User: The target is an Rrf2 family transcriptional regulator from the Bacteroidota/Chlorobiota group.

Target sequence: MSVFFSRQCEYAIQSIIYLAQKKEGQLTTIKEISSHLKIPFHFLGKIFQKLSRKKLLRSMKGVSGGFCLAKPADEIVLMDIILAVDGPDVMNLCVLGYKECSKTEPCPMHDEWKETKETFFASLNRKNIRAIGKNMKKEGYVGT

Starting binder: DPEDEDEYNVQARRMLKLQYDLKREAKKAVRAMRKGDGKKAEKALERIRKILKQIRELARRINQ

In silico complex, binder last:
């Protein structure tokens, strides 16, 4: 659905930004994150397993368990999250969300979209999650 | 320097807004194409093109 990255990836970004606001090492439950961000509990479970496999989250089981960032938020860029959730094939998506433009006539947006993707993804390696979360919270933009 | 940080903050906020706007217009374009509404589809595609231009311009400033 999303143009640059999936709905799962959007949820992952929001969750990591939320976790970045916690004290370093503070464990947060999926239940809390699900309630705060209004994301279905089971959906977050799948997403968080992907993020843990890519060493973006750390988990602990049990009554006092939960999730926290596996490394400082200023060491996580948006591209890390996109690749962990959607994989490298996300860069091949059409602007309308189609998987492969080569199976149809080239869409009228093809060249403009290609240039935009290259420029956009380059910029994602320059912004860390702490900076993005701070700005979004300050403007009240996140979640609207 | 606080002025440099403020410029960075403005750029970051604008990029995320453009991404959300692009997502909204892409949904409109797909919906219109499914309905066979060529007029609405073309209008949404025109808005997408303008948003893509703004994203490229902003990303070049960020990459600078």
């Amino acid at each position: 659905m999303s143009v640059f990255f999936s709905r799962q990836c959007e949820y992952a970004i929001q969750s990591i930004i939320y976790l970045a606001q916690k004290k370093e090492g503070q464990l947060t439950t999926i239940k809390e994150i699900s309630s705060h961000l209004k994301i279905p509990f089971h959906f977050l479970g799948k997403i968080f397993q992907k993020l843990s496999r890519k060493k973006l989250l750390r988990s602990m089981k049990g009554v006092s368990g939960g999730f926290c960032l596996a490394k400082p938020a200023d060491e996580i860029v948006l591209m890390d999250i996109i690749l962990a959730v959607d994989g490298p094939d996300v860069m091949n998506l059409c602007v309308l969300g189609y998987k492969e433009c080569s199976k149809t006539e080239p869409c009228p947006m093809h060249d403009e979209w290609k240039e935009t993707k290259e420029t956009f993804f380059a910029s994602l390696n320059r912004k860390n999650i702490r900076a993005i979360g701070k700005n979004m919270k300050k403007e009240g933009y996140v979640g609207t | 320097d606080p002025e440099d940080e403020d410029e960075y903050n403005v750029q970051a906020r604008r990029m995320l807004k453009l991404q959300y706007d692009l997502k909204r217009e892409a949904k409109k374009a797909v919906r219109a194409m499914r309905k066979g509404d060529g007029k609405k589809a073309e209008k949404a595609l025109e808005r997408i093109r303008k948003i893509l231009k703004q994203i490229r311009e902003l990303a070049r400033r960020i990459n600078q």

Reply: All structures and effects on binding here come from computed models of the complex, not from measurements.

User: What do the replacements Tyr8Phe and Gln19Gly do in the binder's first helix? The start has no reliable pose to show their contacts.

Reply: This candidate ranks higher and becomes the parent. Phe8 rests against target Lys127, while Gly19 grazes target Ser2 and Val3. Shedding polar groups and bulk may let the helix settle, though neither replacement is tested alone.

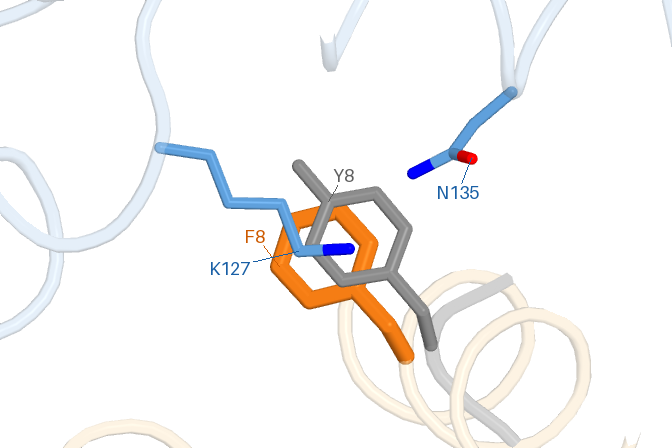
Tyr8Phe near target Lys127 and Asn135, with the old binder overlaid on the new pose, the old side chain gray, the new orange and target residues blue. The close-ups each come from a single predicted structure, whose polar contacts are dashed; the text follows the consensus of the predictions, so the two can differ.

User: What about Glu5Arg and Ile48Leu? Glu5 forms a salt bridge with target Lys138, and Ile48, in the second helix, touches target Met109.

Reply: The rank is essentially unchanged, so the parent stays. Arg5 lies against target Asn135 and Leu48 still meets Met109, suggesting the salt bridge is dispensable here.

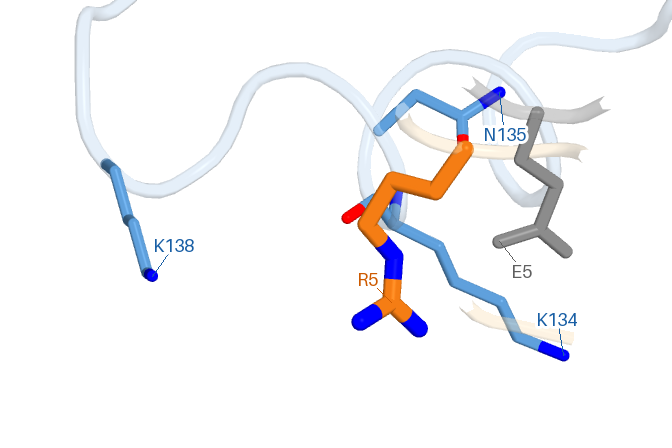
Glu5Arg with target Lys134, Asn135 and Lys138.

User: And Arg13Lys with Arg49Lys? The arginines pair with target Glu139 and Glu112, respectively.

Reply: Predicted binding holds steady, and neither is kept. Lys13 preserves its charge pair. Lys49 loses its own but still leans on target Met109 and Glu112, which may be enough.

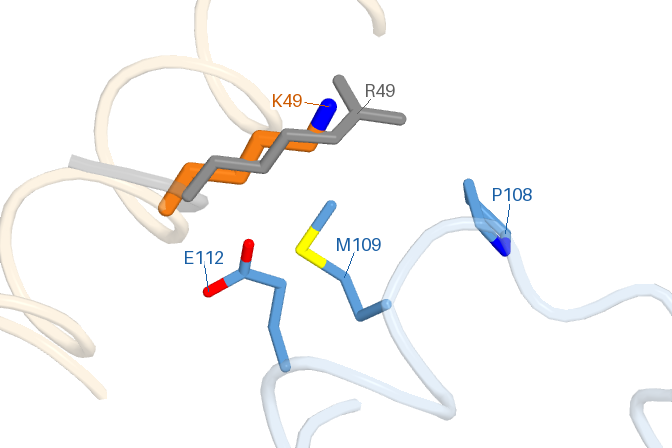
Arg49Lys with target Pro108, Met109 and Glu112.

User: How do Glu5Gln and Ala59Gly fare? Glu5 pairs with target Lys138, and Ala59 sits against target Thr119.

Reply: They rank level with the parent, which remains. Both new residues only brush the target, and the pose shifts. Gains along the first helix, including binder Arg13 on target Met136, may offset losses elsewhere.

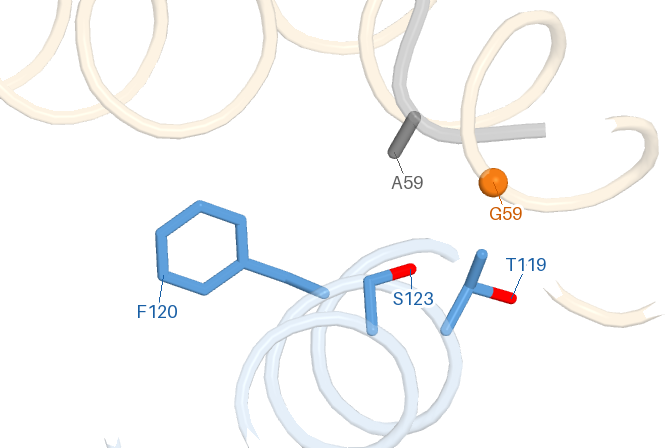
Ala59Gly with target Thr119, Phe120 and Ser123.

User: What happens with Phe8Pro and Leu52Arg? Phe8 contacts target Lys127, while Leu52 nestles against target Glu112, Trp113 and Thr116.

Reply: The pair is predicted to impair binding severely and is dropped. No reliable pose remains. Proline can disrupt a helix, and arginine brings charge to a site that held a nonpolar side chain, so either could be responsible.

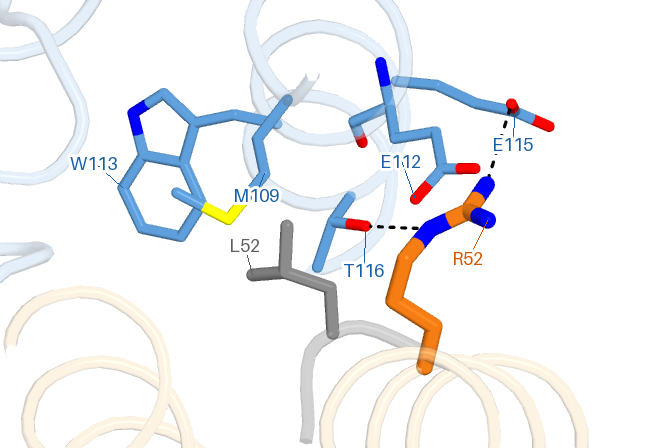
Leu52Arg with target Met109, Glu112, Trp113 and Thr116.

User: What of Leu22Arg and Ile62Glu? Leu22 touches target Val3, Val95 and Trp113, and Ile62 touches target Ser123.

Reply: These are expected to hurt and are set aside. The model cannot place the binder with confidence. Both swap a hydrocarbon for a charge, which probably suits the greasy patch around binder position 22 especially poorly.

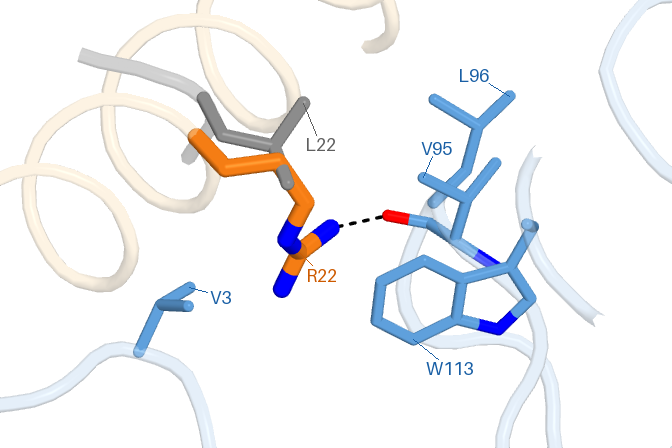
Leu22Arg with target Val3, Val95, Leu96 and Trp113.

User: And Leu52Met with Asn63Leu? Leu52 lies on target Glu112, Trp113 and Thr116, while Asn63 hydrogen-bonds to the backbone of target Ser123.

Reply: Together they are predicted to boost binding greatly, making a new parent. Flexible Met52 keeps those neighbors and adds target Met109. Leu63 covers target Ala122, Ser123 and Arg126, with a backbone hydrogen bond to Arg126.

Binder Phe8, Asn9 and Leu16 also gain target Leu124, Tyr141 and Phe120, respectively. Broader packing across both helices likely explains the gain, though the credit cannot be divided.

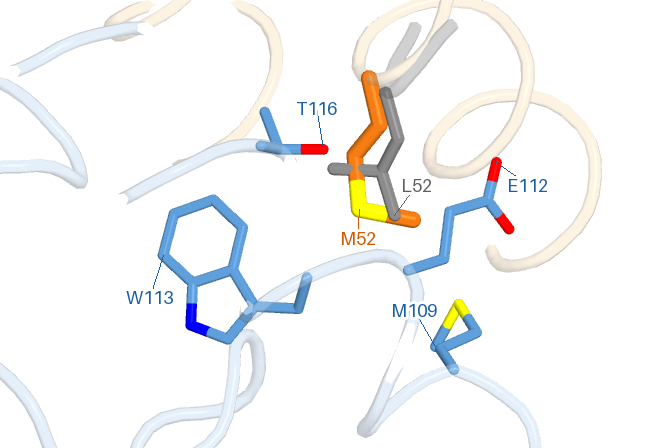
Leu52Met with target Met109, Glu112, Trp113 and Thr116.

User: How about Ile48Leu with Ile62Val? Ile48 meets target Met109, and Ile62 meets target Ser123 and Arg126.

Reply: The candidate ranks far lower and is discarded. Both positions keep their partners, but binder Phe8 and Leu16 lose target Leu124 and Phe120. Leu48 was tolerated in an earlier pairing, which casts some suspicion on the shorter Val62, although the parent has since changed.

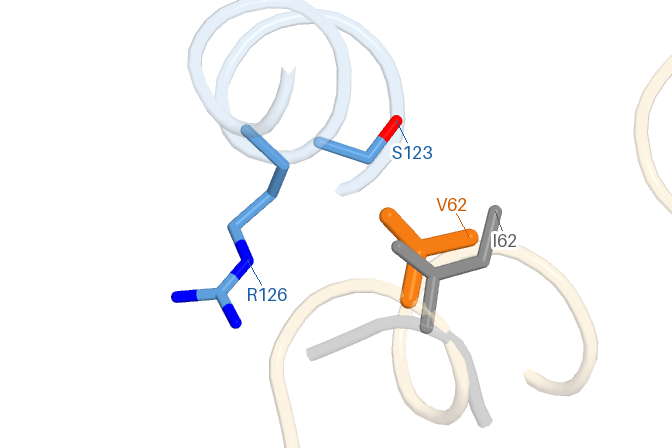
Ile62Val with target Ser123 and Arg126.

User: What do Glu5Lys and Ala26Lys do? Glu5 now just skims target Asn135, and Ala26 rests on target Leu96.

Reply: They are predicted to diminish binding sharply, so the parent stands. Lys5 grazes target Lys138 and Glu139, Lys26 meets target Val95, and binder Phe8, Asn9 and Leu16 lose their recently gained contacts. A long, charged side chain may fit badly against Val95 and Leu96.

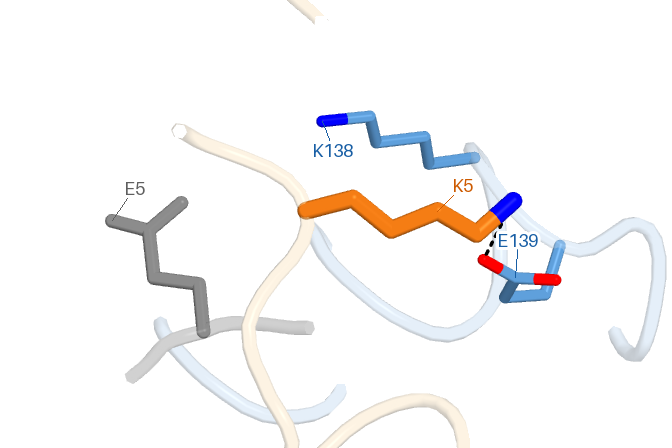
Glu5Lys near target Lys138 and Glu139, with the old binder overlaid on the new pose.

User: And Asn9Gln with Arg60Gln? Asn9 touches target Tyr141, and Arg60 forms a salt bridge with target Glu115.

Reply: This pair ranks much lower and is not kept. Gln9 moves to target Asn135, and neutral Gln60 lies on target Thr119. Losing the salt bridge may contribute, as may looser packing along the first helix.

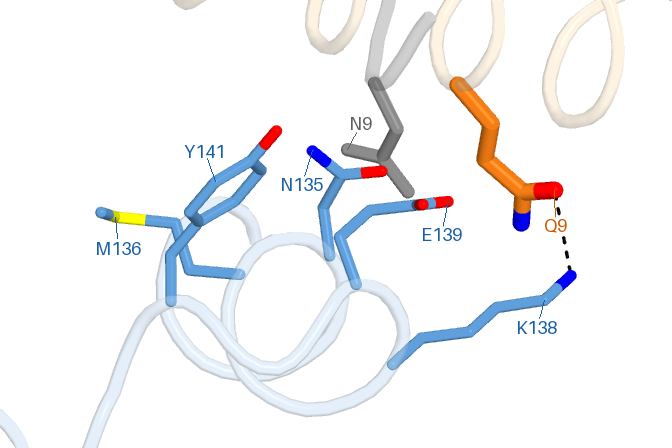
Asn9Gln with target Asn135, Met136 and Tyr141.

User: What about Arg56Lys and Leu63Val? Arg56 pairs with target Glu112 and hydrogen-bonds to Thr116, while Leu63 spans target Ala122, Ser123 and Arg126.

Reply: They are expected to hurt considerably and are dropped. Lys56 pairs with target Glu115 instead and loses the hydrogen bond, while Val63 retains only Ser123. Arginine's branched polar tip and leucine's reach may both matter.

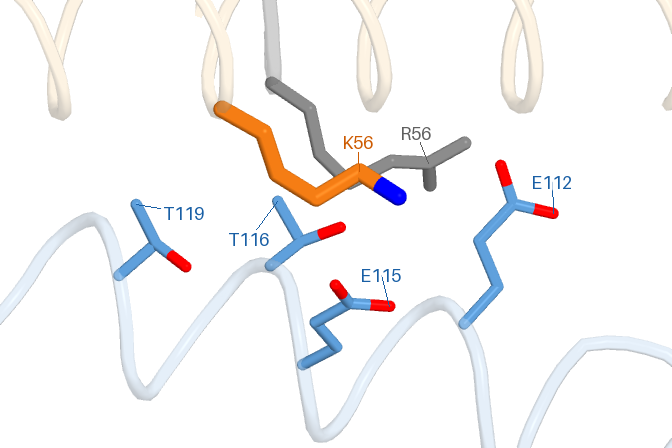
Arg56Lys with target Glu112, Glu115, Thr116 and Thr119.

User: How do Glu5Ser and Ala29Phe compare? Glu5 brushes target Asn135, and Ala29 brushes target Leu96.

Reply: They rank far below the parent, which stays. Ser5 remains marginal. Phe29 reaches target Pro108 and Met109, but binder Val30 loses Leu96, so the ring may displace existing packing.

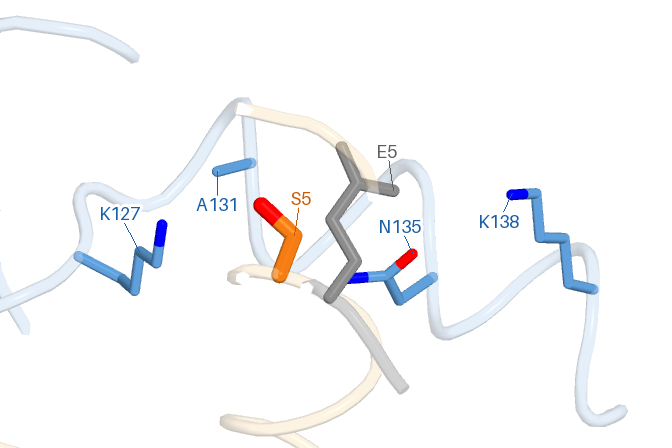
Glu5Ser with target Ala131, Asn135 and Lys138.

User: And Glu5Tyr with Met33Phe? Glu5 lightly touches target Asn135, as Met33 does target Leu96 and Tyr98.

Reply: These are predicted to impair binding markedly and are left behind. Tyr5 settles on target Lys134 and Asn135, and Phe33 on Leu96, yet binder Asn9 and Ile55 lose target Tyr141 and Phe120. Bulk at the edges perhaps unseats the middle.

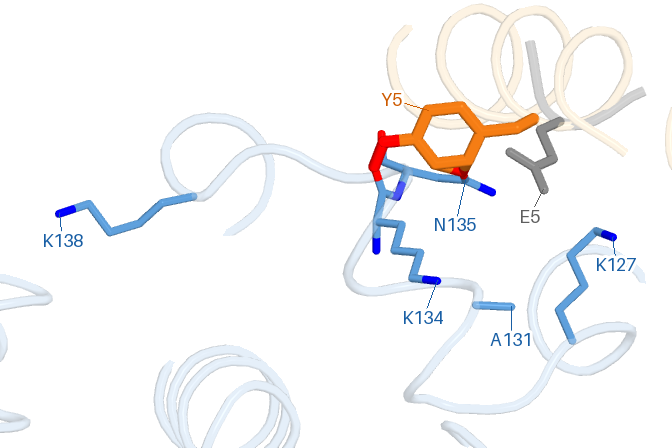
Glu5Tyr with target Lys134, Asn135 and Lys138.

User: What happens with Phe8Pro and Val30Ile? Phe8 lies against target Leu124, Lys127 and Ile132, and Val30 against target Leu96.

Reply: The rank falls steeply, so neither is kept. Ile30 retains Leu96, but Pro8 reaches only target Ala131. Both candidates containing Pro8 fare badly, plausibly because it removes the ring and strains the helix.

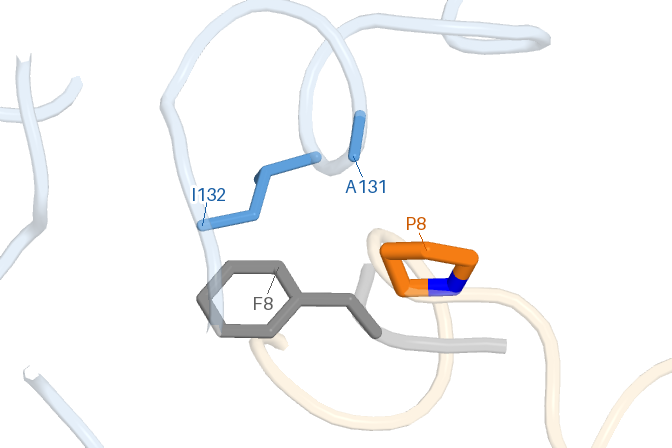
Phe8Pro near target Ala131 and Ile132, with the old binder overlaid on the new pose.

User: What of Lys23Leu and Ala59Ser? Lys23 rests on target Val3, and Ala59 on target Thr119.

Reply: They are predicted to diminish binding substantially, and the parent remains. Both keep their partners, while binder Phe8, Asn9 and Leu16 lose contacts. The local contacts do not explain why.

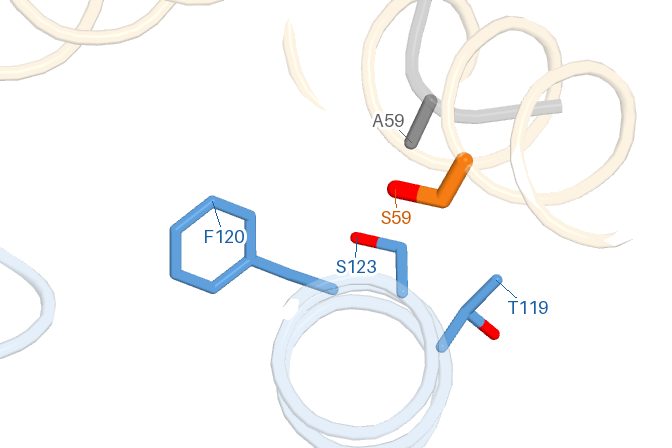
Ala59Ser with target Thr119, Phe120 and Ser123.

User: And Ala12Phe with Ile48Met? Ala12 touches target Tyr141, and Ile48 touches target Met109.

Reply: This candidate is predicted to improve binding and becomes the parent. Phe12 fits among target Leu78, Phe120, Leu124 and Tyr141, while Met48 adds target Val95 and Leu96. Both appear to fill spare hydrophobic space, which may outweigh lost backbone hydrogen bonds at binder Gly19 and Leu63.

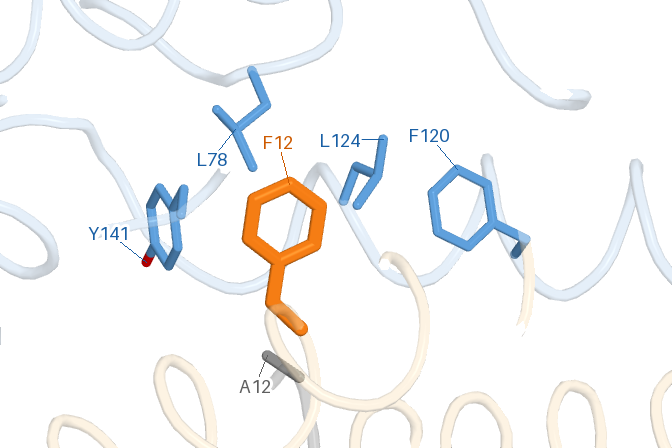
Ala12Phe with target Leu78, Phe120, Leu124 and Tyr141.

User: How about Asp4Glu and Arg49Ser? Asp4 grazes target Lys127, and Arg49 touches target Met109 and pairs with Glu112.

Reply: They are expected to make little difference and are not adopted. Glu4 has no lasting contact, and Ser49 hydrogen-bonds to Glu112. As with Lys49, this salt bridge seems optional.

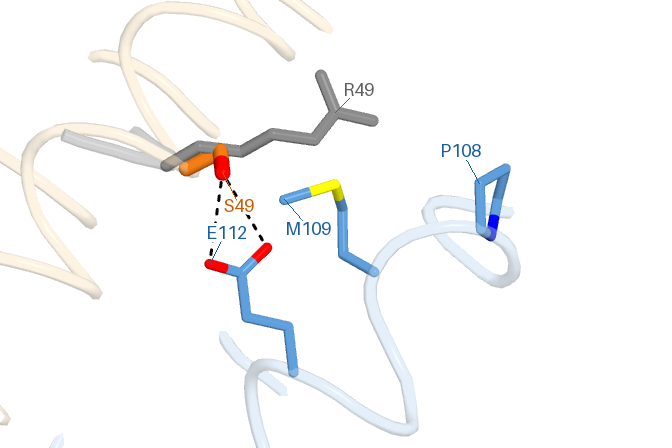
Arg49Ser with target Pro108, Met109 and Glu112.

User: What about Asn9Val and Arg13Leu? Asn9 hydrogen-bonds to the backbone of target Ile132 and Asn135, while Arg13 skims target Glu139, Gly140 and Tyr141.

Reply: The rank scarcely moves, so the parent stays. Val9 contacts target Ile132, Asn135 and Met136, and Leu13 contacts target Met136 and Tyr141. Nonpolar packing may compensate for the lost hydrogen bonds.

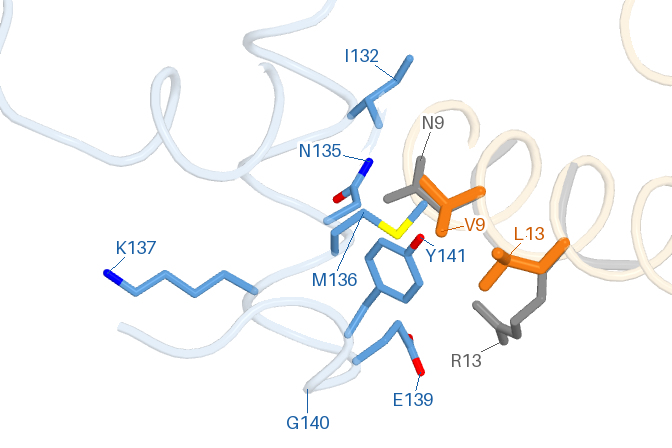
Asn9Val and Arg13Leu with target Ile132, Asn135, Met136 and Tyr141.

User: Which design is best overall, and what does this target want?

Reply: The best carries Tyr8Phe, Ala12Phe, Gln19Gly, Ile48Met, Leu52Met and Asn63Leu. It ranks far higher than the start, with a confidently predicted interface.

Final binder: DPEDEDEFNVQFRRMLKLGYDLKREAKKAVRAMRKGDGKKAEKALERMRKIMKQIRELARRILQ

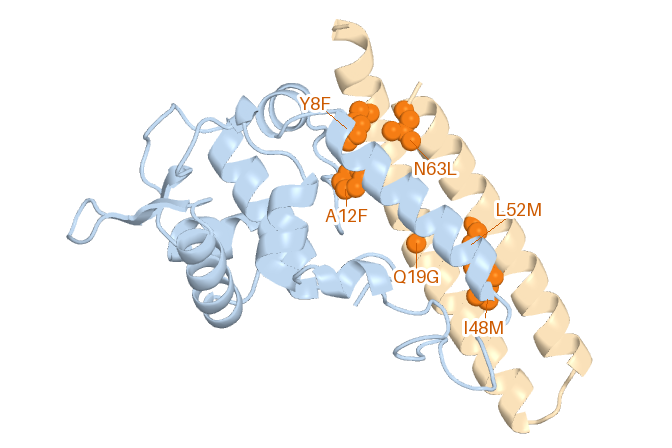
The whole final complex, with the target pale blue, the binder pale orange and side chains that differ from the start as orange spheres.

The predictions favor broad hydrophobic packing from both helices. Phenylalanines at binder positions 8 and 12 cover the target patch of Leu78, Phe120, Leu124, Ile132 and Tyr141. Binder Leu22, Met48 and Met52 supply nonpolar side chains around target Val95, Leu96, Met109 and Trp113, while binder Ile62 and Leu63 cover target Ser123 and its neighbors. Arginines at binder positions 56 and 60 complement target Glu112 and Glu115. Binder positions 4, 13 and 49 look more forgiving.

Since replacements come in pairs, individual blame is uncertain. Still, the predictions argue against binder proline at 8, charges at 22, 26, 52 or 62, aromatic rings at 29 or 33, and shortening 62 or 63 to valine.